# Nanobody design against a Lactobacillus-family DUF2829 protein

The target is a DUF2829 domain-containing protein from Lapidilactobacillus.

Target sequence: MLINDQQVISIQIIKIINAKKIKCLTENGHIINLHITSAEKKDPLFWWSLIKIYTAQLWIPIAKQTKTLLATDWLASPEPV

Starting nanobody, numbered sequentially along the chain: QVQLQESGGGLVQAGGSLRLSCAASGIIVRDNLAAWYRQTPGKQRERIAIINLGGQAFYVDSVKGRFTISRDDAKNTMYLQMNSLIPEDTAVYYCNLMEPFSTSDNDFWGRGTQVTVSS

Every structure and every effect on binding described here comes from computation rather than experiment.

1. L33M + I50V + F58Y in the binder comes out far behind the starting design in the prediction. In that design, which serves as the baseline, L33 in CDR1 rests against target I14, I50 in CDR2 meets target L25, and F58 lies across target L25, E27, G29 and W59. The mutant cannot be placed reliably on the target. Each change is conservative, but together they may spoil the fit of a largely nonpolar patch.

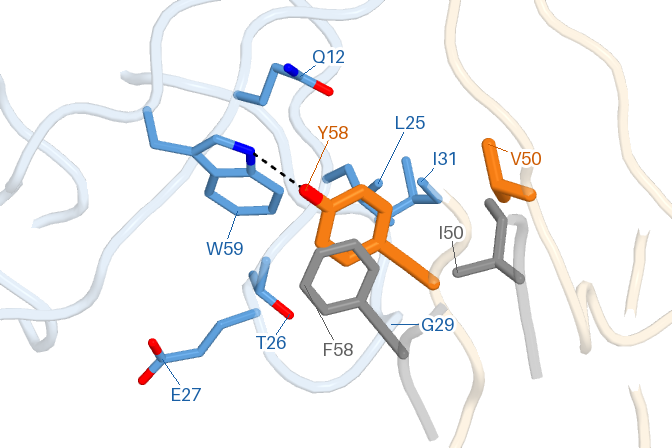
F58Y and I50V beside target Q12, L25, E27, G29, I31 and W59, with old side chains in gray, new ones in orange and target residues in blue. Throughout, dashed lines are the polar contacts of just the one model drawn; the discussion ignores those that don't recur across predictions.

2. With L33P + Y59T + S102N, computed binding goes down sharply. The baseline's L33 contacts target I14, while its Y59 only grazes target N28 and its S102, in CDR3, sits at the edge of target K15, I16, I17 and Y54. No dependable binding mode emerges. Proline removes a backbone NH and could distort the chain at position 33, though the other changes may contribute too.

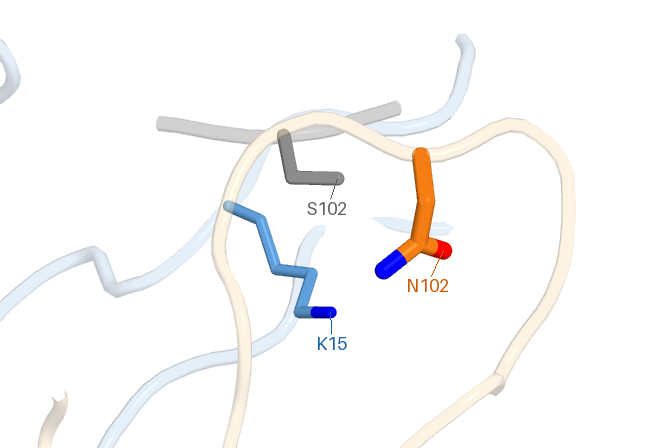
S102N near target K15, with the mutant overlaid on the baseline's pose.

3. L33V + F58H + E99P falls far behind in the prediction. It shortens the side chain facing target I14, puts a smaller, more polar ring where F58 meets target L25 and W59, and constrains E99, whose backbone hydrogen-bonds to target K15. Any of these could matter, and the modelled complex is too uncertain to separate them.

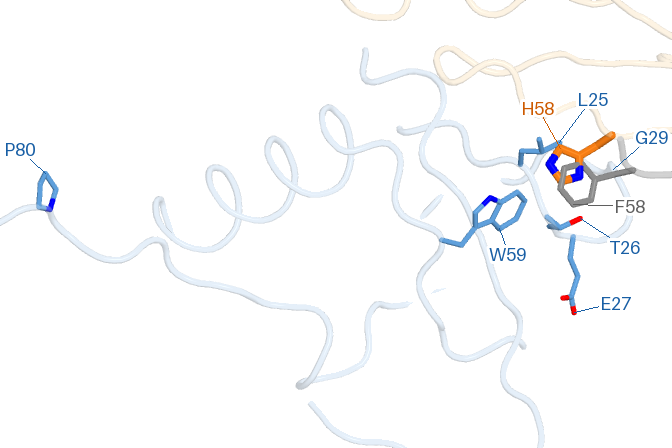
F58H with target L25, T26, E27, G29, W59 and P80.

4. For Y59Q + S102L + D105K, computed binding goes down steeply. Binder D105 lies against target I17 and forms salt bridges with target K21 and K23, whereas Y59 and S102 make only light contact. The mutant has no trustworthy placement. A lysine facing those target lysines would turn attraction into repulsion, a plausible cause that is not tested alone.

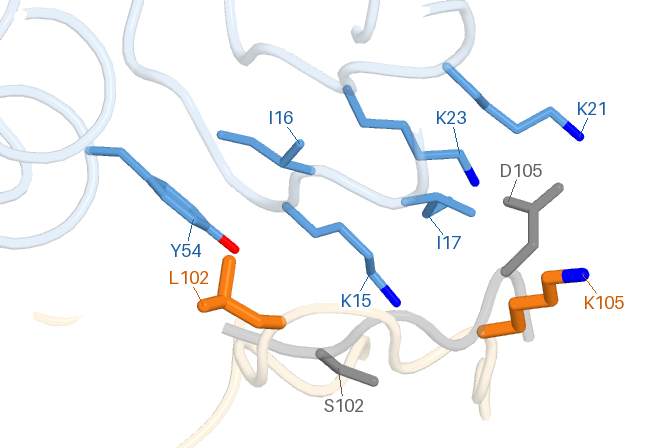
S102L and D105K overlaid on the baseline's pose, near target K15, I16, I17, K21, K23 and Y54.

5. I50L comes out about level with the baseline in the prediction and is not kept. Leucine sits against target L25 just as isoleucine does, which suggests that this contact accepts either branching pattern in a hydrophobic side chain of this size.

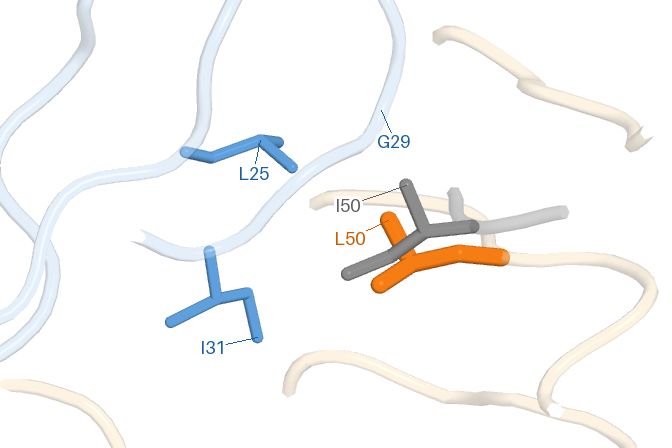
I50L beside target L25, G29 and I31.

6. S102Q sends computed binding far down. The serine only brushes target K15, I16, I17 and Y54, yet with glutamine there is no reliable docked arrangement. Such light contacts do not explain the loss. The CDR3 loop may need serine here for its shape or for lack of room.

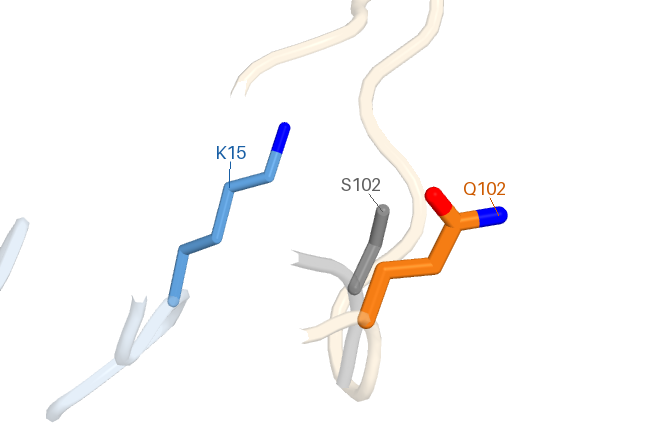
S102Q next to target K15.

7. The prediction puts Y59D + F101L + S102T far behind. In the baseline, F101 makes a backbone-to-backbone hydrogen bond with target I14 and nestles against target Y54, T55 and Q57. The mutant's position on the target is unresolved. Leucine may cover that surface less well than an aromatic ring, but the binder also loses S102 and gains a charge near target N28.

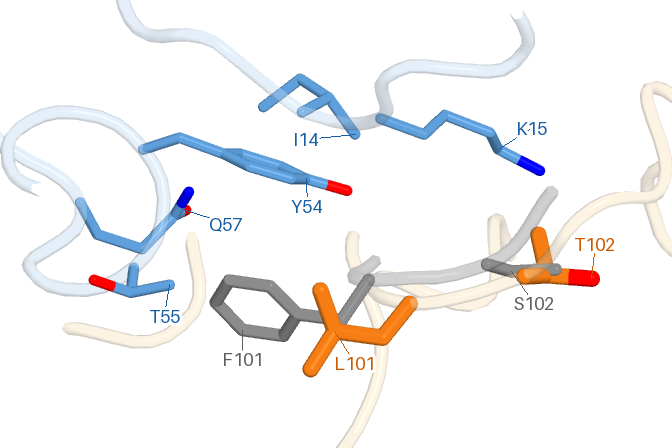
F101L and S102T overlaid on the baseline's pose, with target I14, K15, Y54, T55 and Q57.

8. With M98I, computed binding goes up, and this mutant becomes the baseline. Methionine presses against target I14 and K15, while the shorter isoleucine only skims target I14, K15 and I31. The contacts get lighter, so they do not account for the gain. An effect of the beta-branched residue on CDR3 shape is one possibility.

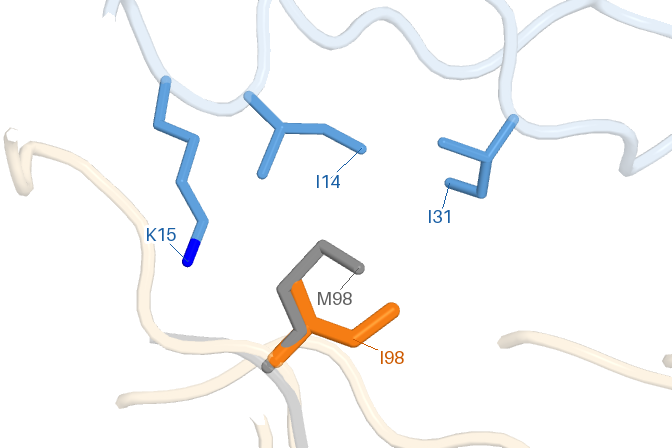
M98I with target I14, K15 and I31.

9. N52S + S104Y + D107A comes out far behind the M98I baseline in the prediction. The replaced residues all make polar contacts: N52 hydrogen-bonds to target Q12, the S104 backbone hydrogen-bonds to target K15, and D107 forms a salt bridge with the same lysine. No convincing complex results. Serine may be too short to reach, tyrosine may crowd the loop, and alanine cannot pair with a charge, but their shares of the loss are unknown.

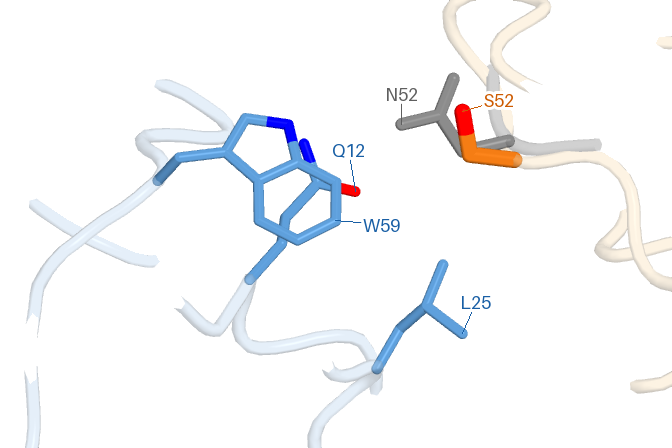
N52S near target Q12, L25 and W59.

10. L33W + F58L + T103W takes computed binding down by a wide margin. Bulky tryptophans replace L33, against target I14, and T103, at the fringe of target I16 and I17. Leucine replaces the flat F58 ring, which in this baseline spans target L25, E27, G29, W59 and P80. The mutant finds no clear binding position, possibly through both crowding and lost ring contact.

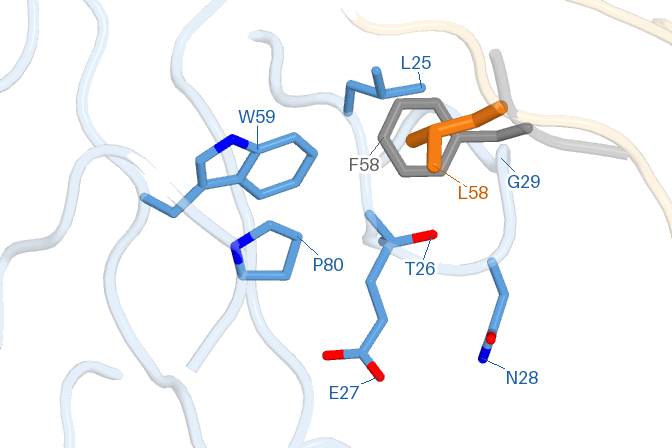
F58L among target L25, E27, N28, G29, W59 and P80.

11. G54Q comes out ahead in the prediction and joins M98I in the baseline. Glycine has no steady contact with the target, whereas glutamine hydrogen-bonds to target Q12, already the partner of binder N52. Elsewhere, binder Q56 gains a hydrogen bond to the backbone of target P78, and F101 loses its contact with target T55. The added polar bonding from CDR2 probably outweighs that loss, as a glutamine amide can both donate and accept hydrogen bonds.

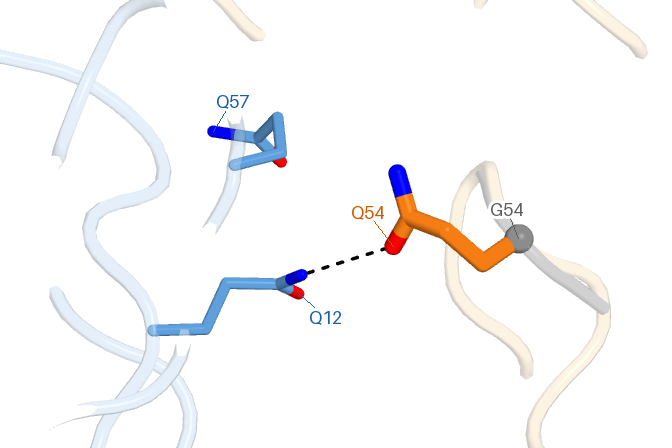
G54Q with target Q12 and Q57.

12. Under L53Y + F58L + E99T, computed binding goes down heavily. Binder L53 has only marginal contact with target Q57, but F58 covers the patch around target L25 and W59, and the E99 backbone bonds to target K15. The new contacts cannot be read because the placement is uncertain. Every mutant so far that replaces F58 fares badly, which points to the ring without isolating it.

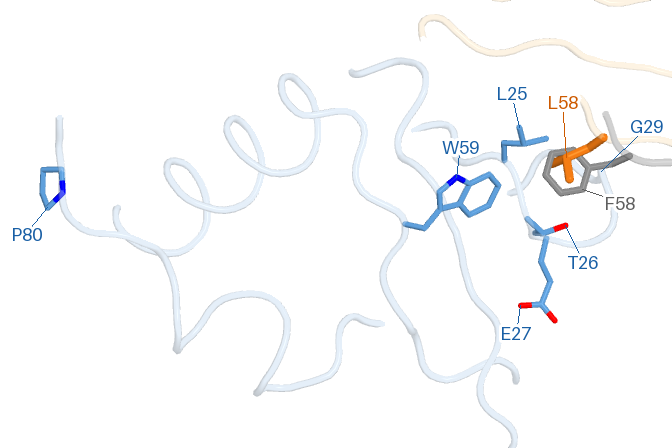
F58L beside target L25, T26, E27, G29, W59 and P80.

13. L33V alone comes out behind in the prediction. Valine still touches target I14, but binder F101 loses its backbone-to-backbone hydrogen bond with that residue, and I50 loses contact with target G29. New contacts appear from L53 to target Q57, from I98 to target I14 and from the F101 backbone to target Y54. The shorter side chain seems to let the interface settle into a less favorable arrangement.

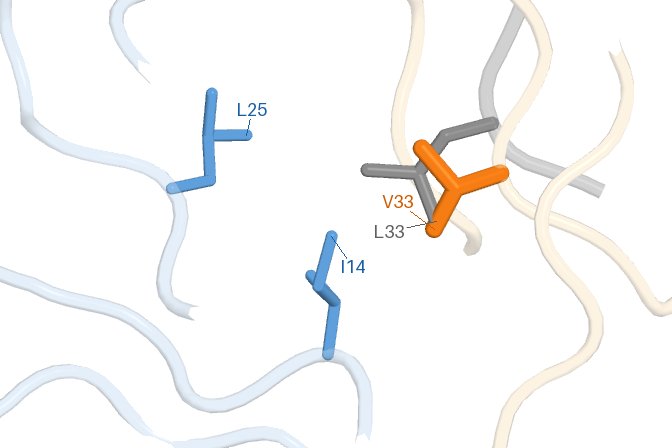
L33V with target I14 and L25.

14. Q56W + E99D + S102D lands far behind in the prediction. The baseline's Q56 hydrogen-bonds to target W59 and the backbone of target P78, which tryptophan is unlikely to reproduce. The aspartates alter CDR3 near target K15, including the S102 position that proved sensitive in mutant 6. With no credible model of the complex, the loss cannot be assigned to one change.

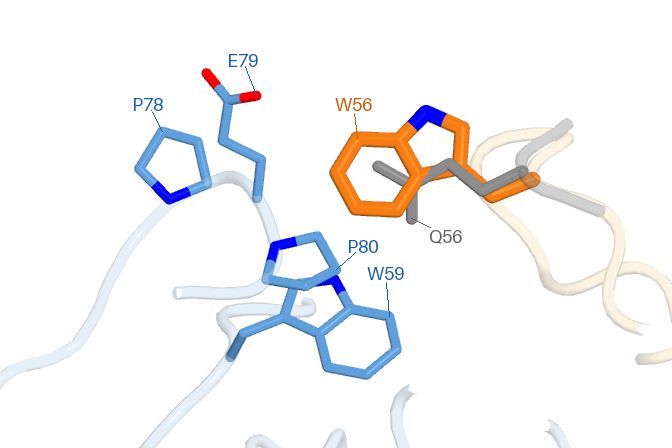
Q56W near target W59, P78, E79 and P80.

15. P100V leaves computed binding essentially unchanged, and the baseline stays. Valine makes fuller contact with target I14 than proline does. Binder F101 regains target T55 and adds a backbone hydrogen bond to target Y54, while the backbone bond to target K15 passes from binder E99 to N106. Added contacts evidently need not bring a net gain.

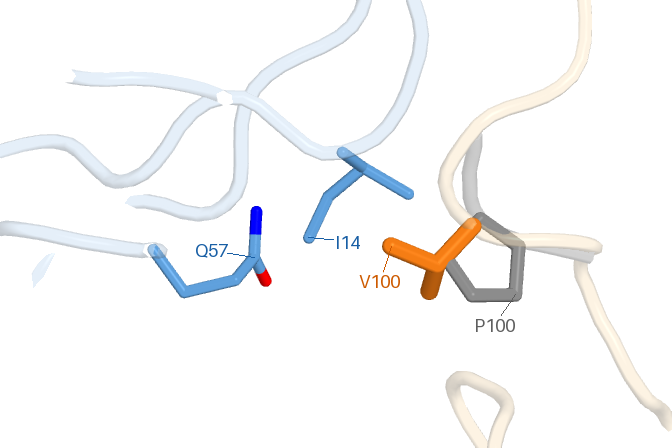
P100V with target I14 and Q57.

16. Q56R roughly ties with the baseline in the prediction and is not carried forward. Arginine gives up the hydrogen bonds to target W59 and P78 and lies against target P80 instead. Binder F58 loses its own contact with that proline, and F101 picks up target T55. The exchanges appear to cancel, suggesting that the glutamine's bonds are replaceable.

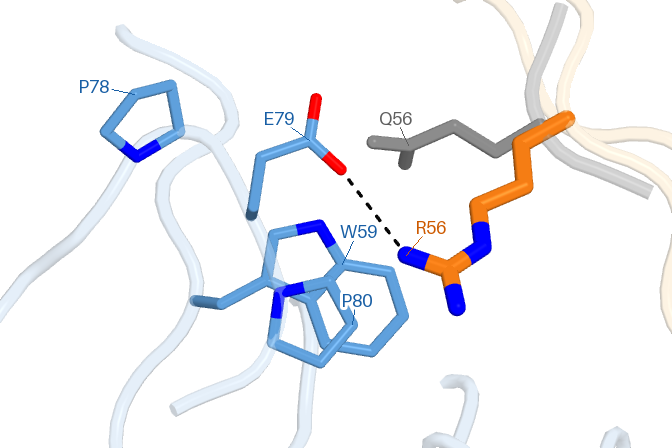
Q56R beside target W59, P78, E79 and P80.

17. With L53R + I98M + P100V, computed binding goes up, making this the baseline. R53 remains in only glancing contact with target Q57. The restored M98 reaches across target I14, K15, K23 and I31, and V100 sits against target I14. Binder F101 regains target T55, while I50 loses target G29 and E99 loses its backbone bond to target K15. P100V alone is neutral and isoleucine beat methionine in mutant 8, so the gain may come from M98 and V100 fitting together around target I14, or from R53, which is not tested alone.

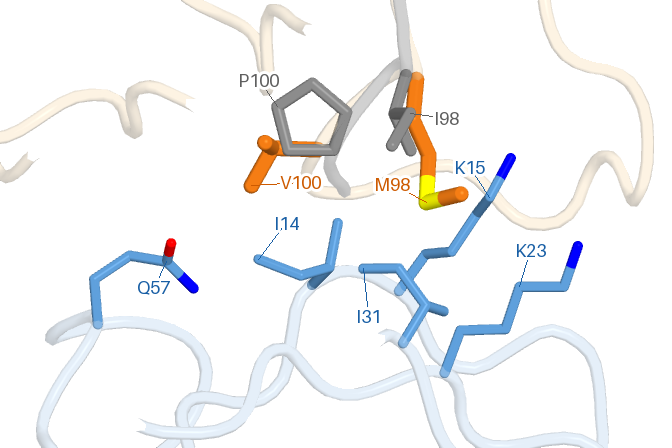
I98M and P100V with target I14, K15, K23, I31 and Q57.

18. T103I makes no appreciable difference to computed binding and is not kept. Like threonine, isoleucine only grazes target I16 and I17, so its extra hydrophobic surface probably goes unused.

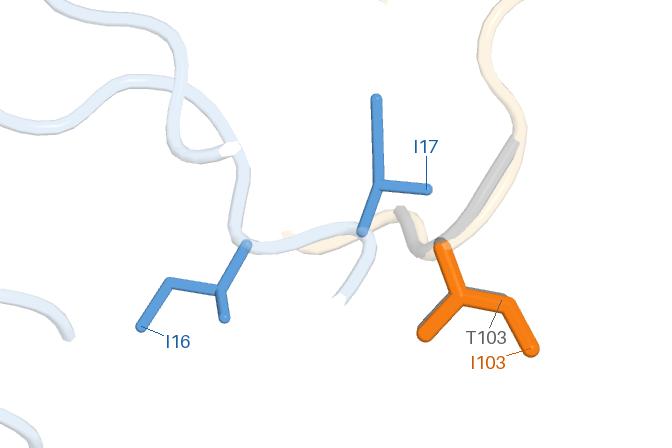
T103I near target I16 and I17.

19. L33K comes out far behind in the prediction. Lysine keeps the contact with target I14 and also reaches target I31. The likely cost is that of placing a positive charge among nonpolar side chains, where it would lose contact with water and find no partner.

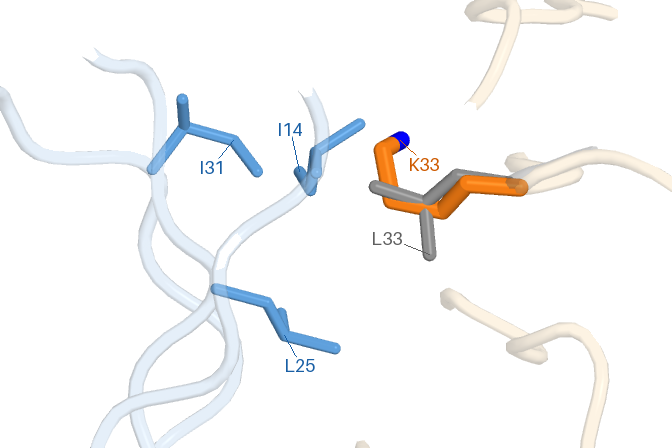
L33K with target I14, L25 and I31.

The best design overall is mutant 17, which comes out far ahead of the start in the prediction and has a confidently modelled interface. It differs from the start by L53R + G54Q + P100V, with position 98 back at methionine.

Final sequence: QVQLQESGGGLVQAGGSLRLSCAASGIIVRDNLAAWYRQTPGKQRERIAIINRQGQAFYVDSVKGRFTISRDDAKNTMYLQMNSLIPEDTAVYYCNLMEVFSTSDNDFWGRGTQVTVSS

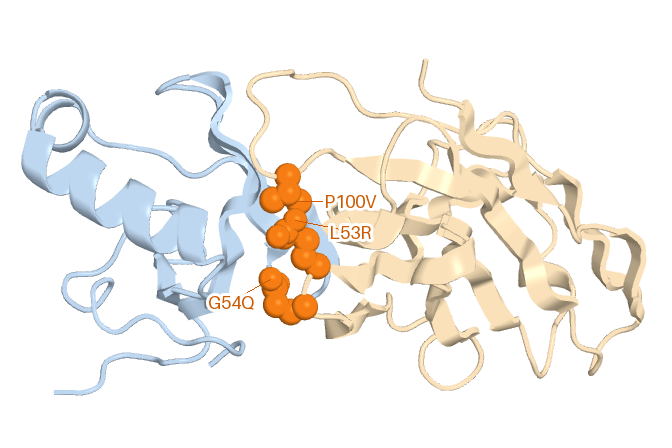
The whole final complex, with the target in pale blue, the binder in pale orange and the side chains that differ from the start as orange spheres.

Against this target, the predictions favor a binder that covers target I14, L25 and I31 with well-fitted nonpolar side chains. Leucine is preferred at binder position 33, position 50 takes isoleucine or leucine, and M98 with V100 surrounds target I14 in the best design. Phenylalanines at 58 and 101 cover the patches at target W59 and Y54 respectively, although the evidence for keeping them comes only from combined changes.

Around that core, the predictions favor matched polar groups. Binder N52 and Q54 offer amides to target Q12, with the benefit of Q54 shown by a single change. Binder D105 pairs with target K21 and K23, the CDR3 backbone bonds to target I14 and K15, and framework R47, never varied, bonds to the backbone of target G29. Binder positions 56 and 103 have some latitude, accepting arginine and isoleucine respectively. The clearest things to avoid are a shorter or positively charged side chain at 33 and glutamine in place of S102. Reversing the charge at 105 or replacing several core contacts at once also looks unfavorable for computed binding.